Student: The target is phosphopantetheine adenylyltransferase from Actinomycetes, an enzyme of coenzyme A biosynthesis. Where does the minibinder sit on it?

Target: MIALFPGSFDPFTNGHLDVAQRAAEVADLLIIGVGINPAKRGLIEPARRVALIEEATAHLERVEVVALSGATMDEARRLGAHLIVKGVRGAQDADFEGPQAALNLEVGGVDTWWIPARPGLGHVSSSAVRELLSLKKDISRYVPPALARYLTDNRN

Starting binder: SNAMSYEDYLADLKERERLKKLVYPMYAWVDPDAPPEDKKEMLRLIYELLPVNRRIMAYEDEMRRKYGLN

Modelled complex:
Amino acid sequence: MIALFPGSFDPFTNGHLDVAQRAAEVADLLIIGVGINPAKRGLIEPARRVALIEEATAHLERVEVVALSGATMDEARRLGAHLIVKGVRGAQDADFEGPQAALNLEVGGVDTWWIPARPGLGHVSSSAVRELLSLKKDISRYVPPALARYLTDNRN
Amino acid sequence: SNAMSYEDYLADLKERERLKKLVYPMYAWVDPDAPPEDKKEMLRLIYELLPVNRRIMAYEDEMRRKYGLN
């Protein structure tokens, strides 16, 4: 069973790492798919995001990281993924992810499974990390070490 | 109600493809941490697309039932 874990990952967080680790334990292959918004620059260049996620997940077996250039369900089929995996941190995430899961299944024929955030990771998010960075606060508790080093070094 | 015409079905097929081209590129990067405007737009497109797809499926199911597709 091949699973796709899609997201912007800008940046990849300890919440994302927990989801990836748990998904990789049950999948034959986990593909972490980095979604690209061609209309906007993110915090981290897409190719750099891929490289940093590869470093952050290097200790996990059967994990690959790729950039996604098309619709998630089309990319899942192209990559041979039978399943989309998403992390859910609470009711607000579920409200957003539910309609997407319905579309993926009804139109794309690809099911979505949710992994609930562990206690203590429910408030970890890319947007929270971006906000802390804008306030010049320490983000090392919220992201894998590779991300913390990159984001700290590039601010100095 | 009256059955959807073949012309209506063809129009829905075209509309589904149009909406897919708008919403599918957003899927990879619009996540719960995306700006509220982008999340709202993606959900709007999903809610337009789902009924279109359901009408298409209903038409195809009716044709399968009526003409015995295998």
């Amino acid at each position: 069973m091949i699973a796709l874990f899609p997201g912007s990952f800008d940046p990849f967080t300890n919440g994302h790492l927990d989801v990836a680790q748990r998904a990789a334990e049950v999948a034959d292959l986990l593909i972490i798919g980095v979604g690209i918004n061609p209309a906007k620059r993110g915090l981290i260049e897409p190719a750099r995001r891929v490289a940093l996620i590869e470093e952050a997940t290097a200790h996990l077996e059967r994990v690959e990281v790729v950039a996604l250039s098309g619709a998630t369900m089309d990319e899942a089929r192209r990559l041979g993924a039978h399943l989309i995996v998403k992390g859910v941190r609470g009711a607000q995430d579920a409200d957003f992810e539910g309609p997407q899961a319905a579309l993926n299944l009804e139109v794309g024929g690809v099911d979505t499974w949710w992994i609930p955030a562990r206690p203590g990771l429910g408030h970890v998010s890319s947007s929270a990390v971006r906000e802390l960075l804008s306030l010049k606060k320490d983000i090392s508790r919220y992201v894998p070490p590779a991300l913390a080093r990159y984001l700290t070094d590039n601010r100095n | 109600s009256n059955a959807m015409s073949y012309e209506d079905y063809l129009a829905d097929l075209k509309e589904r493809e149009r909406l897919k081209k708008l919403v599918y590129p957003m899927y990879a990067w619009v996540d719960p941490d995306a700006p509220p405007e982008d999340k709202k737009e993606m959900l709007r497109l999903i809610y337009e697309l789902l009924p279109v797809n359901r009408r298409i499926m209903a038409y195809e199911d009716e044709m399968r039932r009526k003409y015995g597709l295998n």

Tutor: The binder's second helix lies along the target's helical stretch from Phe96 to Val107, its first helix meets the region around target Met73, and the loop between them reaches target Ser8 and Arg89. All structures and binding effects here are computed, not measured. Each mutant is built on the best design so far, the template.

Student: Binder Ala28 grazes target Gly35 and Leu68, while Leu43 rests on target Phe96 and Pro99. Does leucine in place of Ala28, with tyrosine in place of Leu43, reduce affinity?

Tutor: Yes, predicted affinity decreases. Leu28 packs against target Gly35 and Leu68, and Tyr43 hydrogen-bonds to the target backbone, but binder Asp31 loses its bonds to target Ser8. The added bulk may displace the loop.

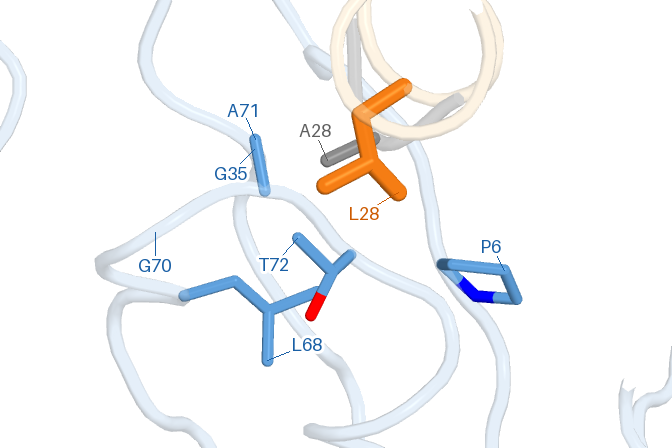
Leucine in place of Ala28 near target Gly35 and Leu68, with the old side chain gray, the new one orange and target residues blue. In every panel, a dashed line is a polar contact in that particular model; only those that persist from model to model count as bonds in the text.

Student: With arginine alone in place of that lightly touching Ala28, is binding tightened or loosened?

Tutor: Seemingly neither, in the model. Arg28 hydrogen-bonds to target Ser69's backbone and meets Gly70, perhaps just repaying the cost of ordering a flexible side chain. The template stays.

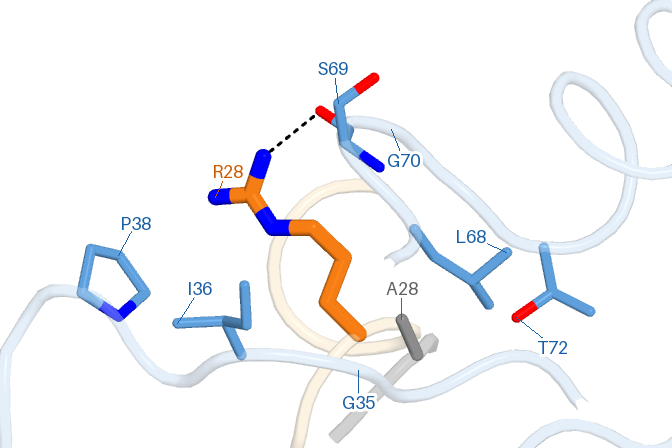
Arginine in place of Ala28, near target Ser69 and Gly70.

Student: Leu50, in the second helix, touches target Ala102, Leu103 and Glu106. Does the mutant with arginine in its place bind less well than the template?

Tutor: Yes, less well, by prediction. Arg50 only skims the target, and binder Tyr27 loses target Met73 and Leu103. Nonpolar packing probably matters more here than a charge complementing Glu106.

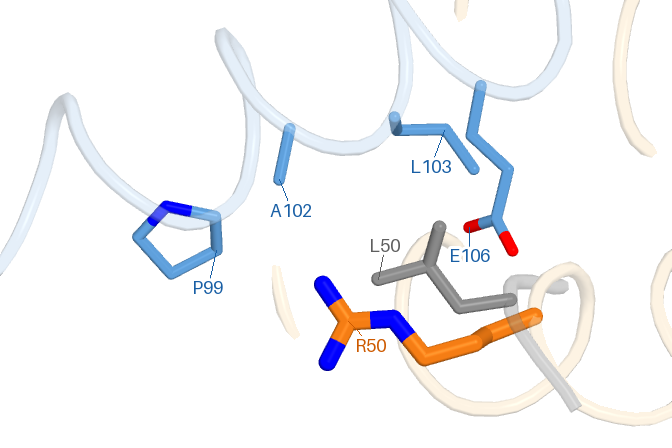
Arginine in place of Leu50, near target Ala102, Leu103 and Glu106.

Student: Is binding gained or reduced with lysine in place of Leu50 on that patch?

Tutor: Reduced, in the prediction. Lys50 finds no lasting contact, again suggesting lost packing, despite a new salt bridge from binder Glu37 to target Lys40.

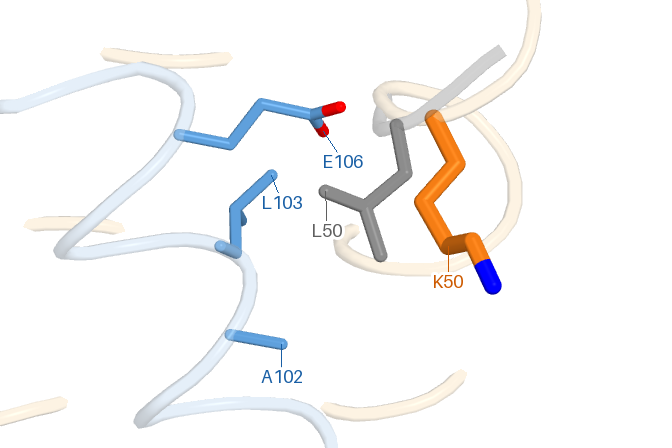
Lysine in place of Leu50, near target Ala102, Leu103 and Glu106.

Student: First-helix Tyr24 touches target Ala71, Met73 and Asp74, and second-helix Arg54 pairs with target Glu106. Would glutamine in place of Tyr24 and asparagine in place of Arg54 hurt binding?

Tutor: Yes, they are predicted to hurt. Gln24 keeps target Ala71 and Met73 and adds a backbone bond to Thr72, but Asn54 loses the salt bridge. The missing ring or the missing charge could be responsible.

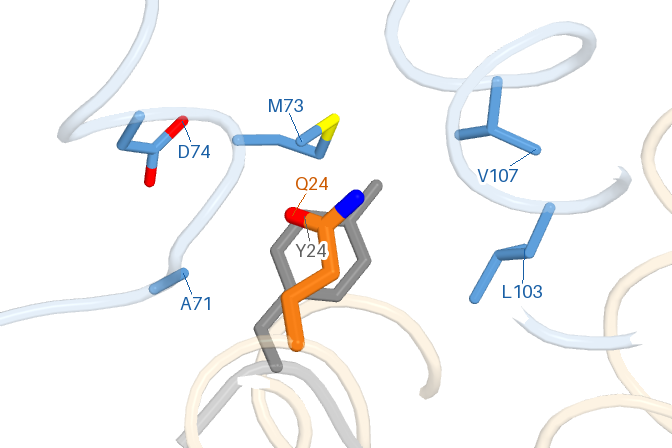
Glutamine in place of Tyr24, near target Ala71, Met73 and Asp74.

Student: First-helix Tyr27 contacts target Thr72, Met73, Gln100 and Leu103; second-helix Asn53 bonds to target Glu106's backbone and touches Val107. How does glutamine in place of Tyr27, with arginine in place of Asn53, compare with the template?

Tutor: It probably underperforms by a wide margin. The model cannot place this binder reliably, so there are no contacts to explain why.

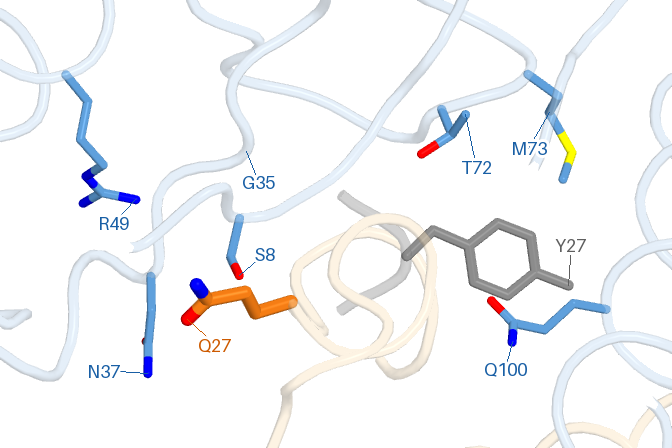
Glutamine in place of Tyr27, overlaid on the template's pose near target Thr72, Met73 and Gln100.

Student: Tyr47 touches target Pro99, one helical turn from Leu50's patch. Does phenylalanine in place of Tyr47, with isoleucine in place of Leu50, reduce affinity?

Tutor: Yes, computed affinity decreases. Phe47 keeps that contact, but Ile50 hardly reaches target Leu103 and Glu106. Leucine's shape may matter, though the substitutions aren't separated.

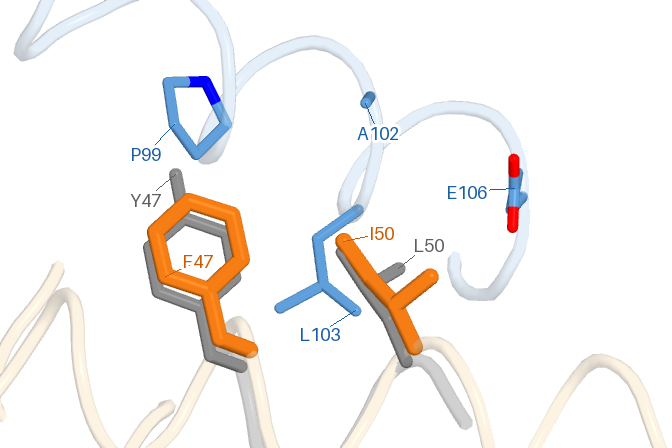
Phenylalanine and isoleucine in place of Tyr47 and Leu50, near target Pro99 and Leu103.

Student: In the binder's loop, Asp31 hydrogen-bonds to target Ser8, while Asp33 pairs with target Arg89 and bonds to Ser126, Ser127 and Arg130. With threonine in place of Asp31 and tyrosine in place of Asp33, is binding tightened or loosened?

Tutor: Greatly loosened, by the look of the prediction. Tyr33 hydrogen-bonds to target Arg89, but the salt bridge and the Ser8 bonds vanish. This polar region seems to prefer small, acidic side chains.

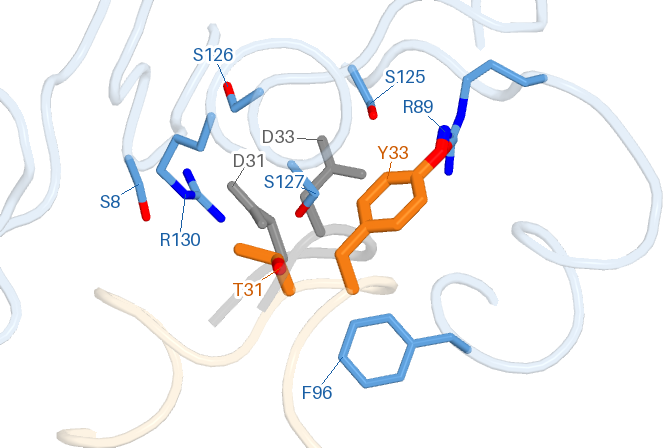
Threonine and tyrosine in place of Asp31 and Asp33, near target Ser8, Arg89 and Ser127.

Student: Second-helix Met42 touches target Gln100, and Asn53 meets target Glu106 and Val107. Does the mutant with phenylalanine in place of Met42 and histidine in place of Asn53 bind less well?

Tutor: No, it is predicted to bind better, and becomes the template. Both positions keep their contacts, while Phe42 adds packing against target Phe96 and His53 against Glu106. Either ring may cover the target helix more fully.

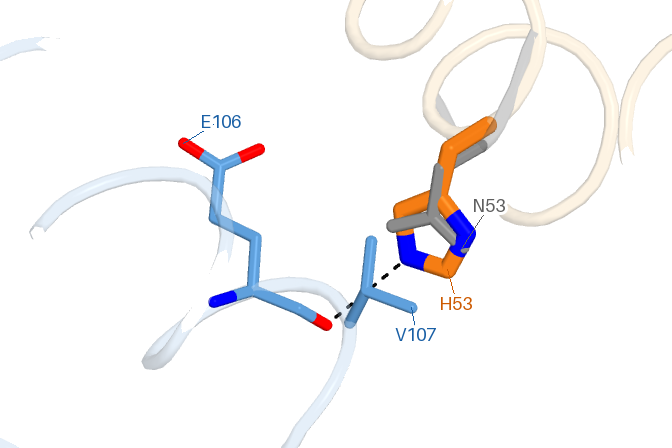
Histidine in place of Asn53, near target Glu106 and Val107.

Student: Loop residue Pro32 touches target Asp93, Phe96 and Glu97, and Leu43 meets target Phe96 and Pro99. Is binding gained or reduced with methionine in place of Pro32 and tryptophan in place of Leu43?

Tutor: Reduced, as modelled. Met32 trades target Glu97 for Gln92, while binder Trp43 and Val30 both lose target Phe96. Poorer coverage of that ring is a plausible cause.

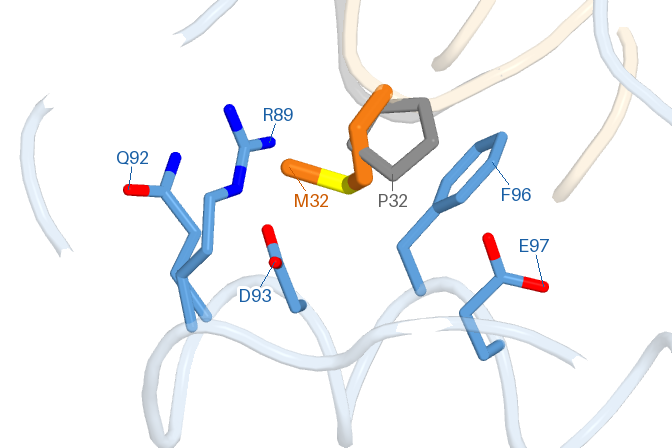
Methionine in place of Pro32, near target Gln92, Asp93 and Phe96.

Student: Tyr24 now touches target Ala71 and Met73, and second-helix Lys39 lies against target Phe96. Would glutamine in place of Tyr24 and glutamate in place of Lys39 hurt binding?

Tutor: Yes, they are predicted to hurt badly. No dependable bound arrangement emerges, leaving the cause unclear.

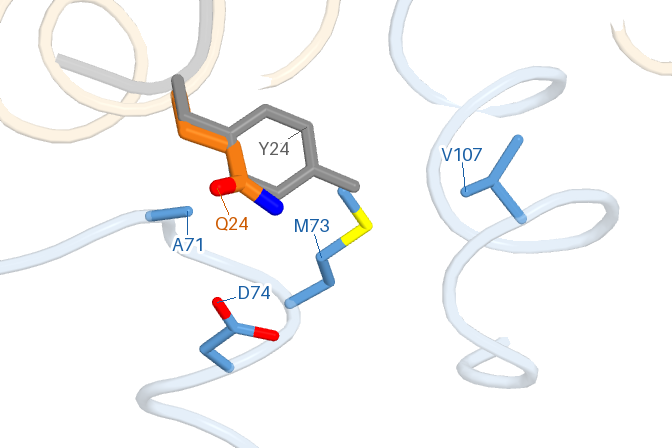
Glutamine in place of Tyr24, near target Ala71 and Met73.

Student: Does alanine in place of Asp31, the partner of target Ser8, reduce affinity?

Tutor: Yes, modelled affinity decreases. The Ser8 bonds disappear, and binder Asp33 switches its salt bridge from target Arg89 to Arg130. Asp31 probably helps position the loop.

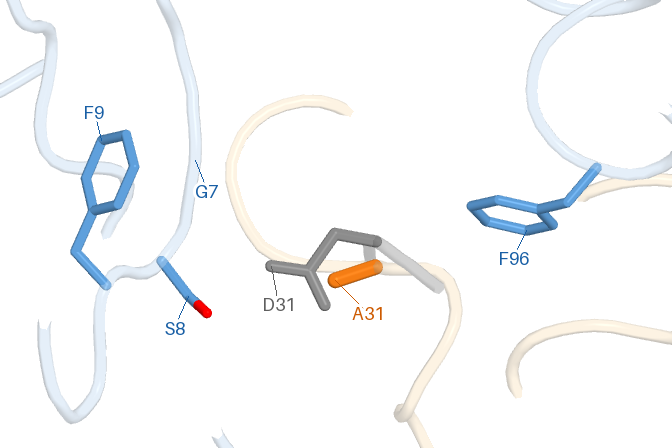
Alanine in place of Asp31, near target Ser8 and Phe96.

Student: Second-helix Ile46 sits against target Pro99, Gln100 and Leu103. With leucine in its place, is binding tightened or loosened?

Tutor: Loosened, according to the prediction. Leu46 touches the same residues, so the contacts don't explain it.

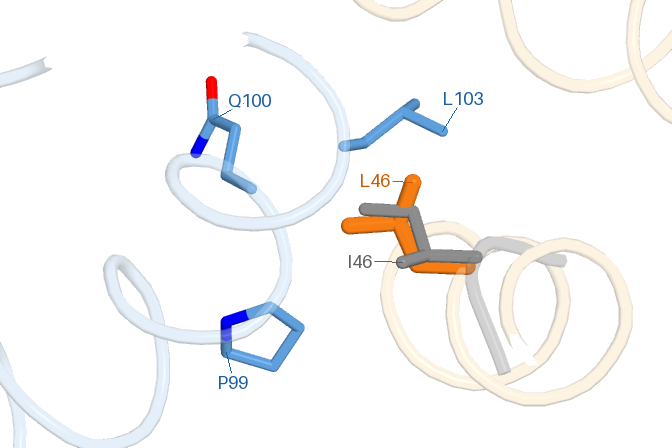
Leucine in place of Ile46, near target Pro99, Gln100 and Leu103.

Student: Returning to target Ser8's partner, does the mutant with isoleucine in place of Asp31 bind less well?

Tutor: Yes, less well, as computed. Ile31 touches Ser8 without hydrogen-bonding, and binder Pro32 and Asp33 lose contacts. Nonpolar contact apparently cannot replace aspartate's bonds.

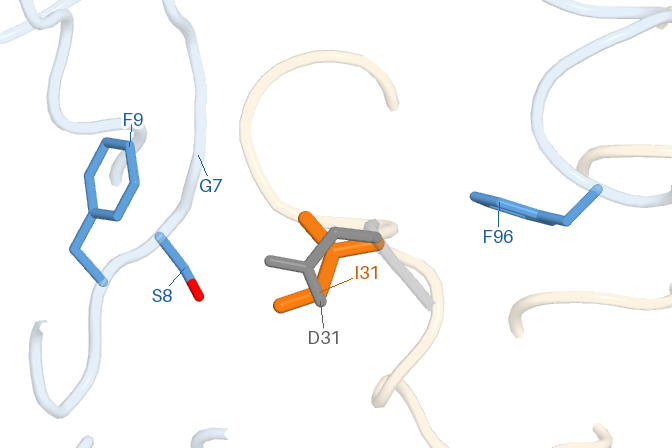
Isoleucine in place of Asp31, near target Ser8 and Phe96.

Student: In the loop, Trp29 rests on target Ile36 and Asn37, and Pro35 brushes target Lys40. Is binding gained or reduced with tyrosine in place of Trp29 and aspartate in place of Pro35?

Tutor: Gained, by prediction, so both enter the template. Tyr29 keeps only target Asn37, and Asp35 has no stable partner, so the contacts leave the gain unexplained.

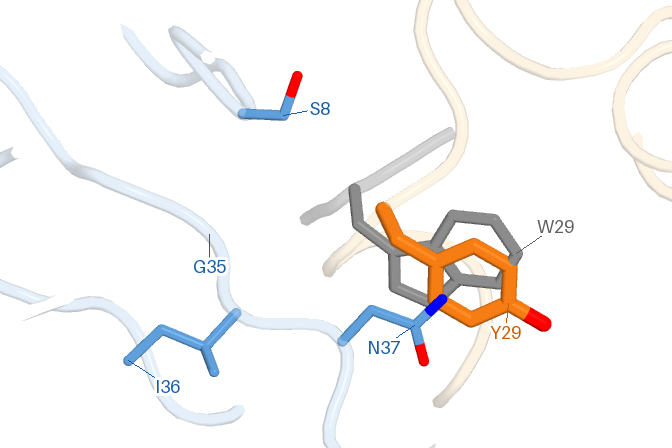
Tyrosine in place of Trp29, near target Ile36 and Asn37.

Student: Would methionine in place of that unpartnered Asp35 hurt binding, together with glutamate in place of Leu50, which still covers target Ala102, Leu103 and Glu106?

Tutor: Yes, a large loss is predicted. Met35 finds no partner either, and Glu50 retains only target Leu103. Lost packing and repulsion from target Glu106 may contribute.

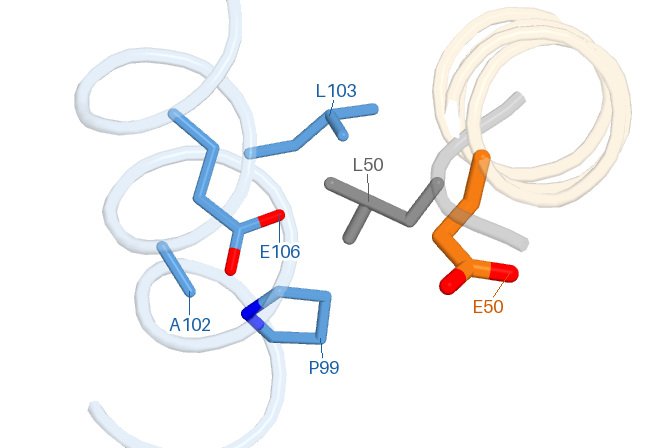
Glutamate in place of Leu50, near target Leu103 and Glu106.

Student: Ala28 now skims target Gly35, Ile36 and Asn37. How does proline in its place compare with the template?

Tutor: It probably outperforms it, going by the prediction, and is carried forward. Pro28 nestles against target Gly35, Ser69 and Gly70. Its compact ring may suit this glycine-lined surface and stiffen the loop.

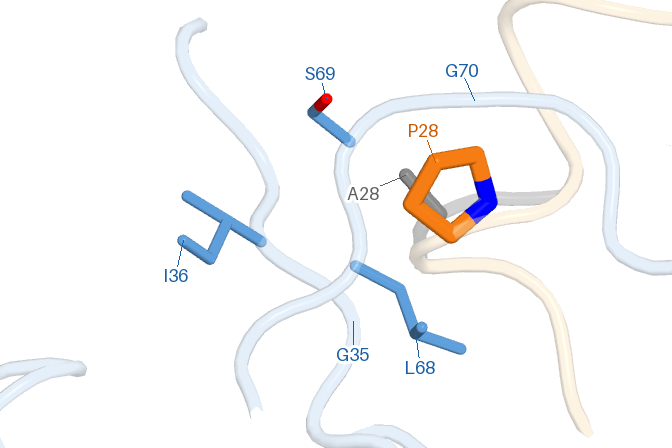
Proline in place of Ala28, near target Gly35, Ser69 and Gly70.

Student: Tyr24 and Tyr27 both touch target Ala71 and Met73; Tyr27 also meets target Thr72, Gln100 and Leu103 and bonds to Asn104. Does phenylalanine in place of Tyr24, with glutamine in place of Tyr27, reduce affinity?

Tutor: No, predicted affinity seems steady, and the template stays. Phe24 keeps its packing, while Gln27 hydrogen-bonds to target Asn104 and the backbone of Thr72 and Met73, perhaps compensating for the lost ring.

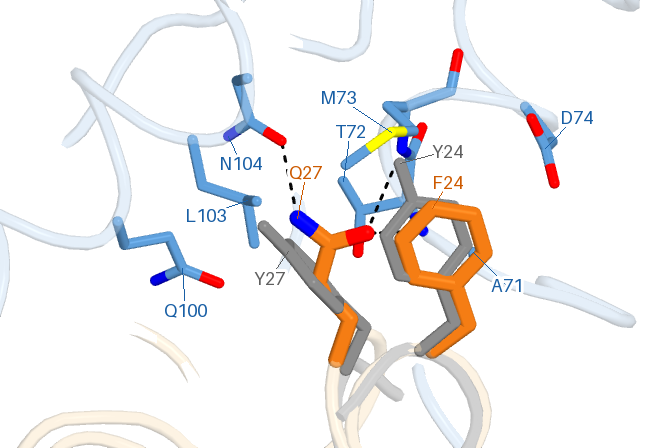
Phenylalanine and glutamine in place of Tyr24 and Tyr27, near target Thr72, Met73 and Asn104.

Student: Which design is best overall?

Tutor: The one carrying Pro28, Tyr29, Asp35, Phe42 and His53, which is predicted to bind far better than the start. In its confidently modelled interface, binder Asp35 and Asp38 both form salt bridges with target Lys40.

Final binder: SNAMSYEDYLADLKERERLKKLVYPMYPYVDPDADPEDKKEFLRLIYELLPVHRRIMAYEDEMRRKYGLN

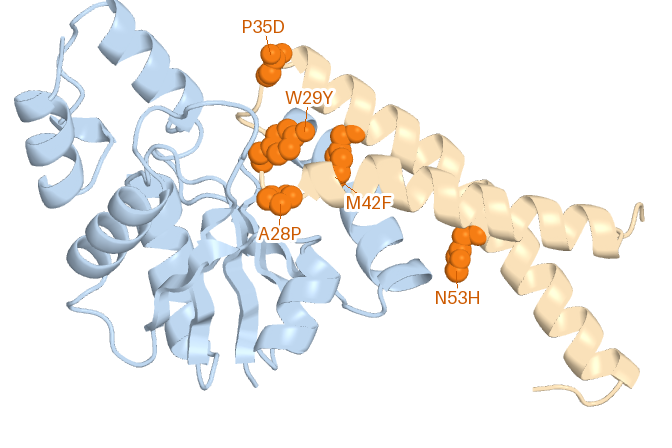
The whole final complex, with the target pale blue, the binder pale orange and side chains that differ from the start as orange spheres.

Student: So what does this target want from a binder?

Tutor: In the binder's loop, the predictions favor compact proline at 28, aspartate at 31 for target Ser8, and probably aspartate at 33 for target Arg89. Along the target helix, they favor closely fitting nonpolar side chains, particularly binder Ile46 and Leu50, with target Phe96 kept covered. The rings of binder Phe42 and His53 are supported only as a pair, as are Tyr29 and Asp35. Binder position 27 can take glutamine, at least alongside Phe24, and an aromatic ring seems the safer choice at 24. The predictions argue against charge at 50, nonpolar replacements at 31, and assuming that leucine and isoleucine are interchangeable.